# Mutating a minibinder against a Crp/Fnr family transcriptional regulator

The target is a Crp/Fnr family transcriptional regulator.

Target sequence: MKEHVEKIRVLIENFDEETLRTLDSITTVLDLKKGELLLQQGEVCRKSYQLVSGVARKFFISEKKEITTEFFFKDDVAISFKSYLYQKPSAEIIECITDVQVEAVDYVSFEQIKRQNPQLMEYDILLTELYNIWLEDRLFDFHVLSAKERYLSLLKKSPEYFHHIKLTHIASYLGISLETLSRIRAKI

Starting minibinder: SRIIFRLLRILTAFVNGDADDDDDDDDDDDEDDIAEVRSILSNNADDPRALLKAFFFLVRVKRRHRR

Co-folded model of the target and the binder:
Amino acid sequence: MKEHVEKIRVLIENFDEETLRTLDSITTVLDLKKGELLLQQGEVCRKSYQLVSGVARKFFISEKKEITTEFFFKDDVAISFKSYLYQKPSAEIIECITDVQVEAVDYVSFEQIKRQNPQLMEYDILLTELYNIWLEDRLFDFHVLSAKERYLSLLKKSPEYFHHIKLTHIASYLGISLETLSRIRAKI
Amino acid sequence: SRIIFRLLRILTAFVNGDADDDDDDDDDDDEDDIAEVRSILSNNADDPRALLKAFFFLVRVKRRHRR
Repeated sequence: MKEHVEKIRVLIENFDEETLRTLDSITTVLDLKKGELLLQQGEVCRKSYQLVSGVARKFFISEKKEITTEFFFKDDVAISFKSYLYQKPSAEIIECITDVQVEAVDYVSFEQIKRQNPQLMEYDILLTELYNIWLEDRLFDFHVLSAKERYLSLLKKSPEYFHHIKLTHIASYLGISLETLSRIRAKI
Repeated sequence: SRIIFRLLRILTAFVNGDADDDDDDDDDDDEDDIAEVRSILSNNADDPRALLKAFFFLVRVKRRHRR
């Protein structure tokens, strides 16, 4: 981890003015209200969305149930990555839980500038690797930790989730029912 | 930008498991950015998610201050 972070730190430190200007030129600011969708089910994810303010979640529907896979806070990037990378319809929905402001960058424009800017290509690779490690840890936790352990880990590591997000969505994110979450919380 | 070097120094200390020594409440208008990076990292230095947030934030700050 430390060597990977050091590479990204040095890279950001050395971004030149042209790199920063190029990023600005393809970035747009969007304001959305609570309940609006950044991505609808079946829509192609054409953009990545860095949150400037507010909270969003990503979920899919299976057997008439919403299954929440990820939450996004300030400076998280909201994306349906498979849909984004392949430019194919998304099974996932991205919903604004609060009013949000995002910086949006479209896939085509970002791919185009990466081909012209090795610093941006390396930056994207390193951050994608870091996100993949997060996903791997999350997958590992589902196999290794009990529901109670996953809840306690989330409460300790990310207490802000409990300030803005309904318990039903948190239970879904933990892979348990609301009844199970309530039982766990009552015993602690 | 001078703020970027301060923010990168805070990040480096946090990644190394060191206490952040930038204790001065300076009169700088950039005090909000310092508070933000500390808030992002205060939860867990070993958390890839927190580090991702910090890097996206740092790039946004760097873009803001190039003007």

All structures and changes in binding described here come from computation, not experiment.

## Phenylalanine 5 to leucine, asparagine 43 to glutamine, arginine 66 to glutamate

Predicted binding is essentially unchanged, so the starting design remains the incumbent, the best so far. Leu5 loses contact with target Glu13, and Gln43 only grazes the target. Glu66 sits near the like-charged target Glu17 and gives up a salt bridge to target Asp24. Binder Arg67 takes over that bridge, which may compensate.

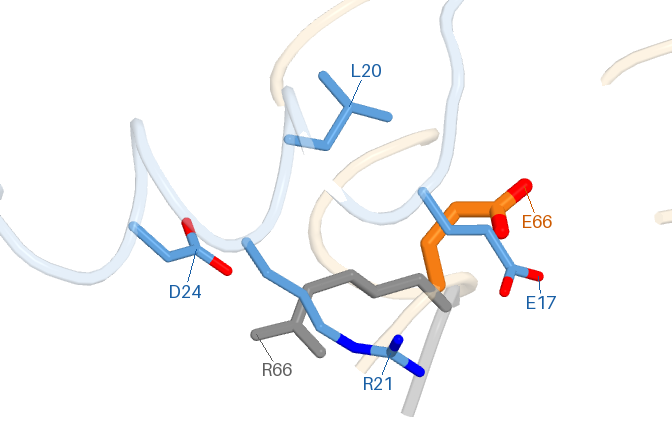
Arginine 66 to glutamate beside target Glu17, Leu20, Arg21 and Asp24, with the old side chain gray, the new one orange and target residues blue. These views use one predicted model apiece and draw its polar contacts as dashes; a bond that most other predictions lack is treated as absent in the text.

## Glutamate 36 to isoleucine, leucine 52 to phenylalanine, arginine 66 to leucine

This variant ranks level with the incumbent and is not kept. Ile36 removes a negative charge near target Asp75 but makes no lasting contact. Phe52 retains the target's Leu127, Leu130 and Tyr131 and adds Val77. Leu66 loses the bridge to target Asp24, and two hydrogen bonds disappear elsewhere, so gains and losses may cancel.

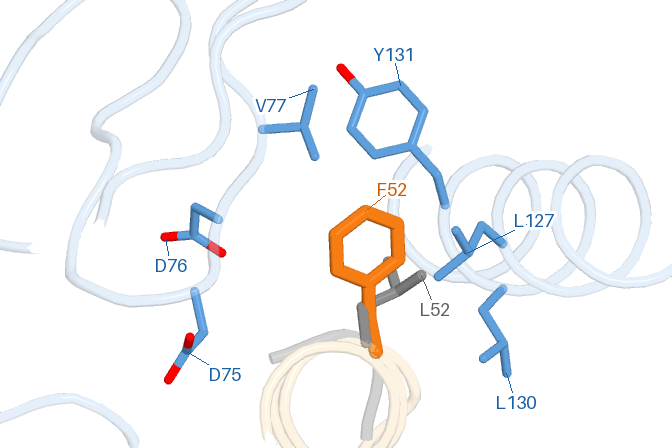
Leucine 52 to phenylalanine, with target Val77, Leu127, Leu130 and Tyr131.

## Asparagine 43 to methionine, lysine 53 to glutamate

The pair is predicted to weaken binding and is dropped. Binder Lys53 forms salt bridges with target Asp76 and Glu160, whereas Glu53 loses both and puts a negative charge beside Asp76. Since Met43 hardly reaches the target, the charge reversal is the likelier cause.

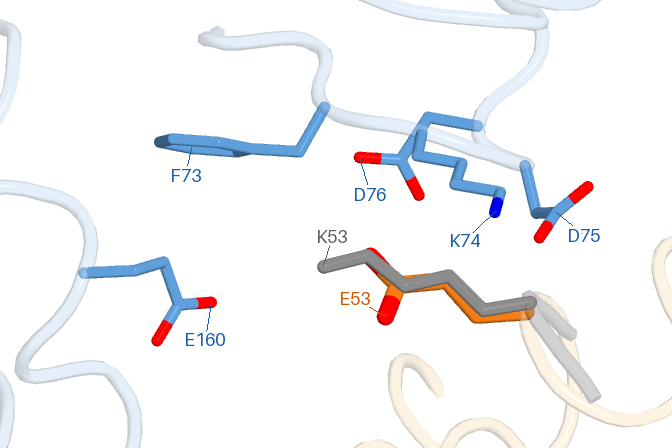
Lysine 53 to glutamate, with target Asp75, Asp76 and Glu160.

## Phenylalanine 5 to methionine, glutamate 36 to lysine, arginine 63 to glutamine

The calculation disfavors this variant. Met5 preserves contact with target Glu13, and Lys36 pairs with target Asp75, though close to the positive Lys74. Gln63 trades salt bridges to target Asp24 and Glu103, plus packing against Leu20 and Leu23, for a hydrogen bond to Asp24. That exchange probably outweighs any gain.

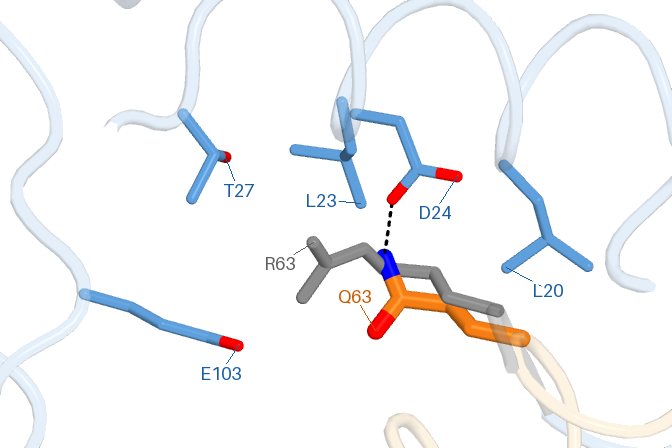
Arginine 63 to glutamine, with target Leu20, Leu23, Asp24 and Glu103.

## Arginine 60 to histidine, arginine 63 to leucine

Predicted binding is sharply reduced, and the binder cannot be placed reliably. In the incumbent, these arginines of the third helix pair with target Asp75, Asp24 and Glu103. Leucine is neutral and histidine mostly so, which suggests that this acidic surface needs positive partners.

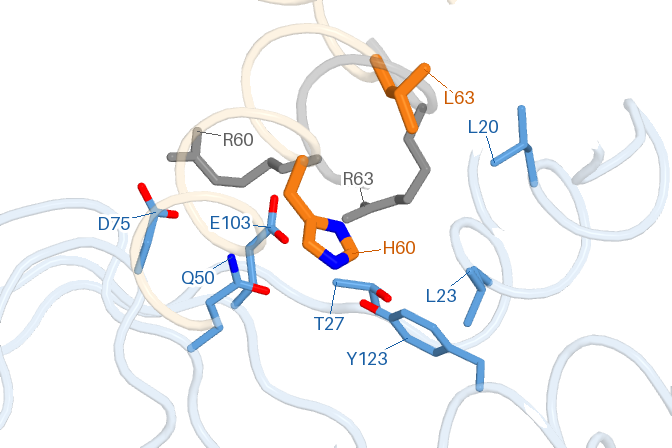
Arginine 60 to histidine and arginine 63 to leucine, overlaid on the incumbent's pose near target Leu20, Leu23, Asp75 and Glu103.

## Glutamate 36 to histidine, arginine 66 to alanine

This variant is predicted to bind more tightly and becomes the incumbent. On the second helix, His36 replaces a likely repulsion from target Asp75 with a hydrogen bond and rests against target Lys74. Ala66 removes a positive charge near target Arg21 and hydrogen-bonds to it through its backbone, while binder Arg67 inherits the bridge to Asp24. Either mutation, or both, could account for the gain.

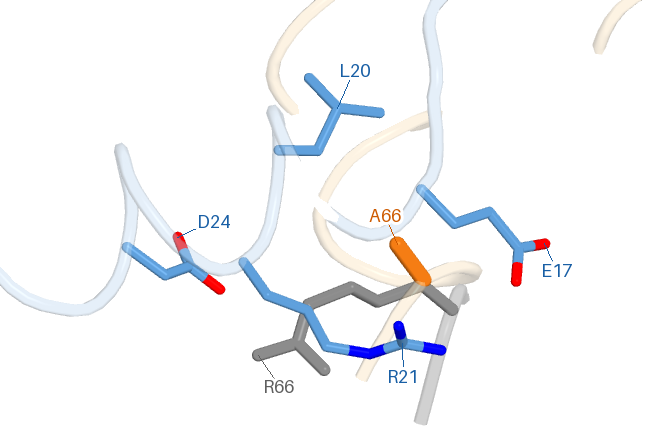
Arginine 66 to alanine, with target Glu17, Leu20, Arg21 and Asp24.

## Arginine 49 to methionine, lysine 53 to asparagine, valine 59 to glutamine

The variant ranks far worse, with no dependable model of the complex. The incumbent's Arg49 bridges target Glu70 and Asp76, lies against Trp134 and hydrogen-bonds to the Phe71 backbone. Binder Lys53 also pairs with Asp76, while Val59 meets target Ile12, Phe15 and Tyr123. Removing both charges and making a hydrophobic contact polar could each contribute.

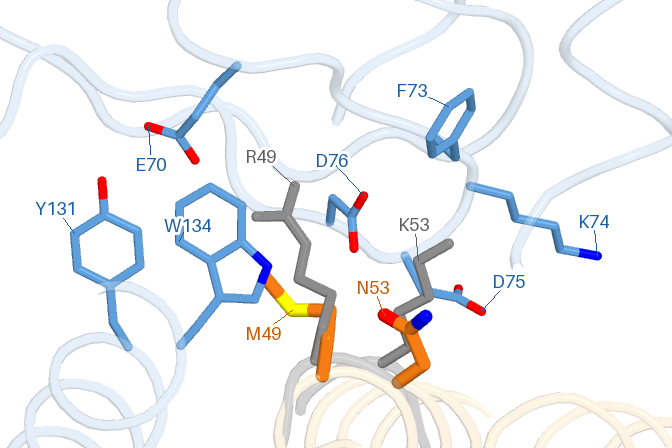
Arginine 49 to methionine and lysine 53 to asparagine, with target Glu70, Asp76 and Trp134.

## Leucine 52 to valine, lysine 62 to arginine

These mutations leave predicted binding about where it was, and the incumbent stands. The shorter Val52 keeps target Leu130 but loses Leu127 and Tyr131. Arg62 retains the hydrogen bond to the target's Ile12 backbone, adds one to Phe15 and packs against both, perhaps offsetting the loss.

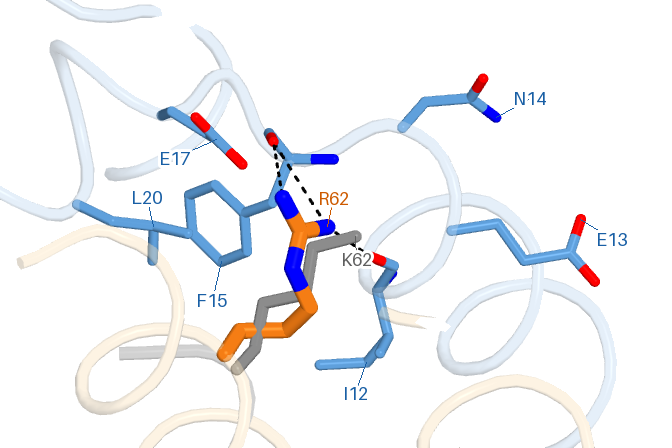
Lysine 62 to arginine, with target Ile12, Phe15 and Leu20.

## Valine 15 to glutamine, leucine 58 to alanine

This combination ranks worse. Gln15, on the first helix, keeps its contacts with target Lys2 and Val5 and gains a hydrogen bond to the Lys2 backbone. Ala58 still touches target Ile12. Reduced hydrophobic bulk may matter, but the contacts offer no clear explanation.

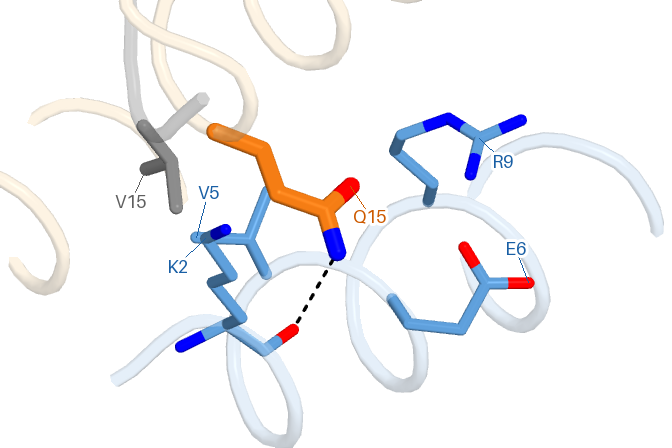
Valine 15 to glutamine, with target Lys2 and Val5.

## Histidine 36 to arginine, arginine 49 to asparagine, arginine 60 to isoleucine

The calculation strongly disfavors the variant and finds no trustworthy binding arrangement. Neither Asn49 nor Ile60 can reproduce the incumbent's salt bridges to target Glu70, Asp76 and Asp75. Whatever Arg36 offers in place of the histidine's hydrogen bond to Asp75, it appears insufficient.

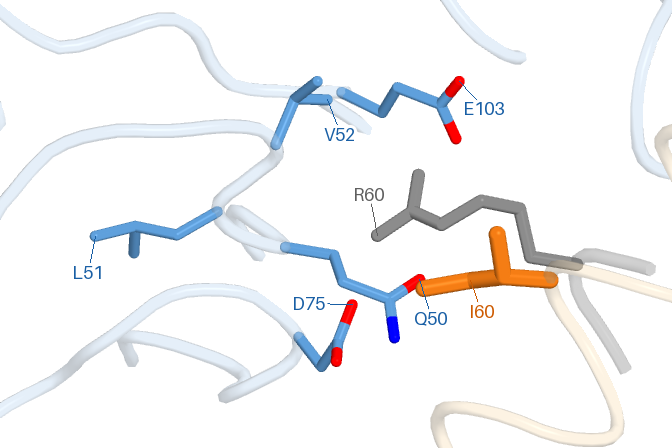
Arginine 60 to isoleucine, with target Gln50, Leu51, Val52, Asp75 and Glu103.

## Phenylalanine 5 to arginine, asparagine 44 to histidine, leucine 58 to isoleucine

Predicted binding is improved, and all three mutations pass into the new incumbent. His44, in a loop, keeps the asparagine's contact with target Lys157 and adds a hydrogen bond to its backbone. Ile58 meets target Ile12 as leucine did, while Arg5 loses target Glu13. The new hydrogen bond is a plausible source of the gain, although no variant isolates it.

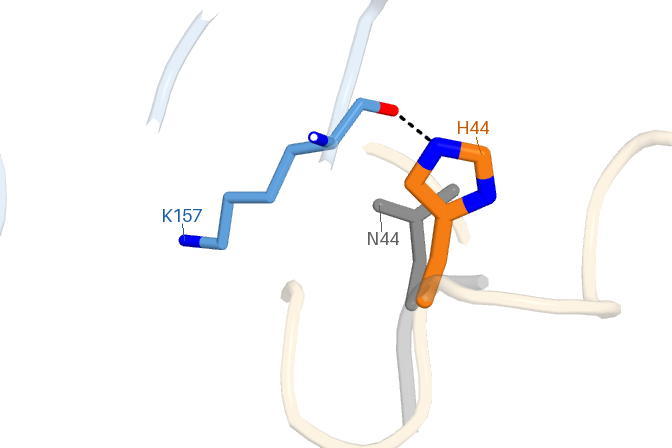
Asparagine 44 to histidine, with target Lys157.

## Alanine 45 to glycine, isoleucine 58 to tryptophan

This pair is predicted to weaken binding greatly. Gly45 loses a marginal contact with target Met1 and may loosen the loop. Trp58 spreads beyond target Ile12 to Arg9 and Glu13, while binder Leu8, Leu11 and Leu51 each lose a hydrophobic contact. The large ring may disturb the surrounding fit.

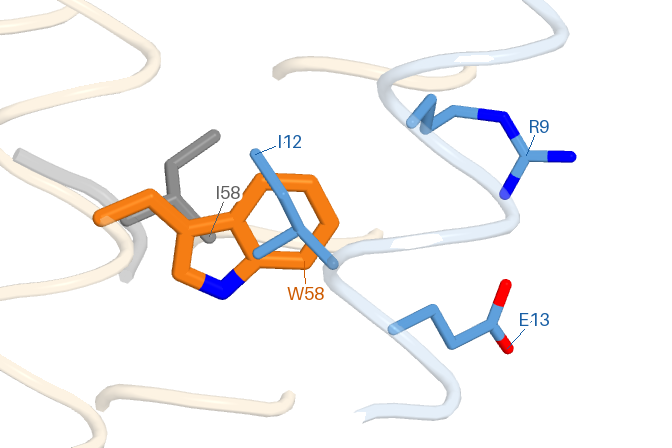
Isoleucine 58 to tryptophan, with target Arg9, Ile12 and Glu13.

## Valine 59 to phenylalanine, arginine 60 to glutamate, alanine 66 to glutamine

The variant is predicted to bind much more weakly. Phe59 reaches target Leu20 and Leu23 but leaves Ile12, and Gln66 loses the backbone hydrogen bond to target Arg21. Glu60 forfeits the bridge to target Asp75 and sits near Glu103, a charge mismatch that probably contributes.

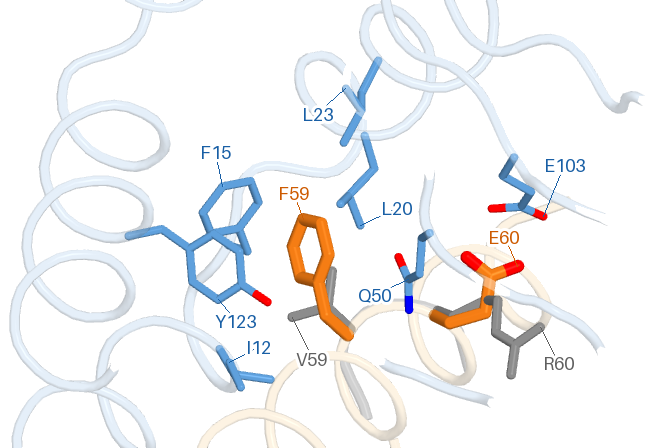
Valine 59 to phenylalanine and arginine 60 to glutamate, with target Ile12, Leu20, Leu23 and Glu103.

## Lysine 53 to isoleucine, phenylalanine 56 to tyrosine, phenylalanine 57 to glutamate

Predicted binding is greatly reduced. Ile53 touches target Asp76 without a salt bridge, and Glu57 places a negative charge against target Asp75. Tyr56 gains contact with Asp75 but loses target Tyr123. Poorer charge pairing along the two aspartates is a likely factor.

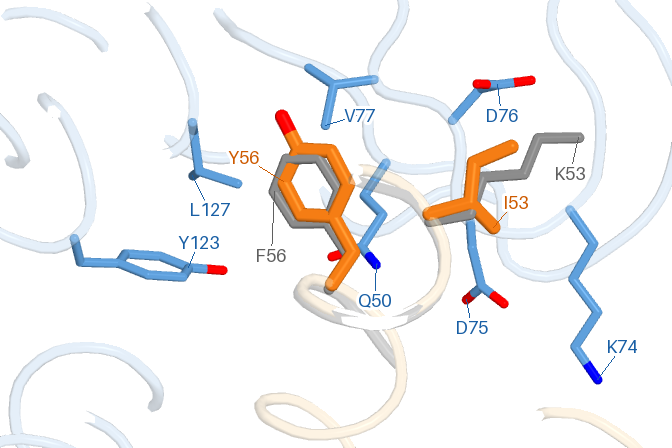
Phenylalanine 56 to tyrosine and lysine 53 to isoleucine, with target Asp75, Asp76, Val77 and Tyr123.

## Threonine 12 to glutamine, lysine 53 to glutamate, lysine 62 to arginine

The variant ranks worse, leaving the incumbent in place. Gln12, like threonine, only brushes the target. Arg62 keeps hydrogen-bonding to the target backbone and gains a salt bridge to Glu17. Glu53 again turns attraction to target Asp76 into likely repulsion, the most plausible reason for the decline.

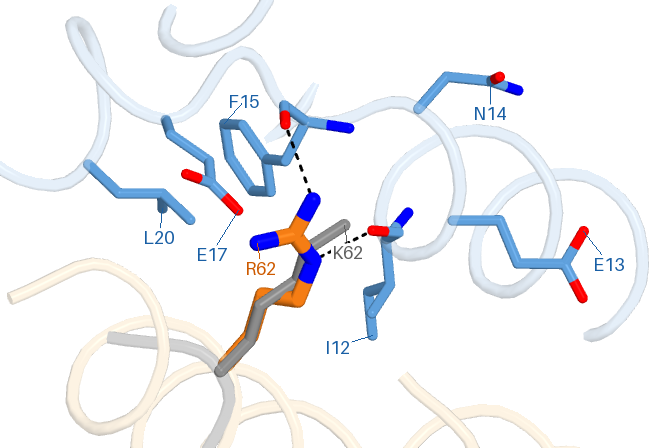
Lysine 62 to arginine, with target Ile12, Glu13, Phe15 and Glu17.

## What this target wants from a binder

The best design carries Arg5, His36, His44, Ile58 and Ala66. It ranks far better than the start, and its interface is predicted with confidence.

Final sequence: SRIIRRLLRILTAFVNGDADDDDDDDDDDDEDDIAHVRSILSNHADDPRALLKAFFFIVRVKRRHAR

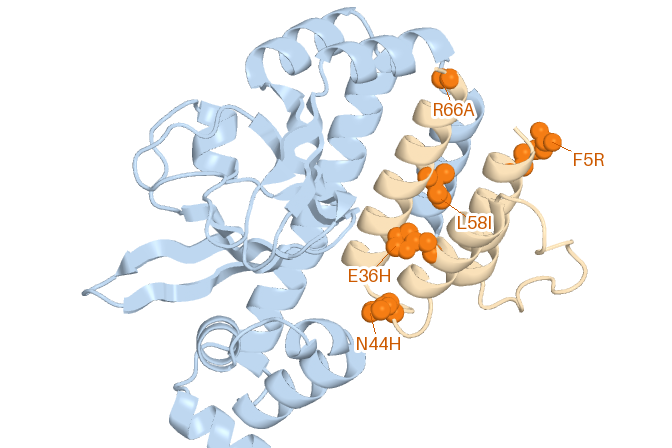
The final complex, with the target pale blue, the binder pale orange and the side chains that differ from the start as orange spheres.

The predictions favor a third helix that combines hydrophobic packing with positive charge. Binder Leu51, Leu52, Phe55, Phe56, Ile58 and Val59 cover a nonpolar surface that includes target Ile8, Ile12, Tyr123, Leu127 and Leu130. Position 52 appears to tolerate different sizes, while 58 seems best suited to a medium aliphatic side chain.

Binder Arg49, Lys53, Arg60 and Arg63 pair with target Glu70, Asp76, Asp75, Asp24 and Glu103. Every variant that removes one of these charges ranks worse, though always alongside other mutations. At the edges, the predictions are consistent with histidine at binder positions 36 and 44, lysine or arginine at 62, and alanine at 66 with Arg67 reaching target Asp24. They argue against acidic residues at 53, 57 and 60, and against either very small or very bulky side chains at 58.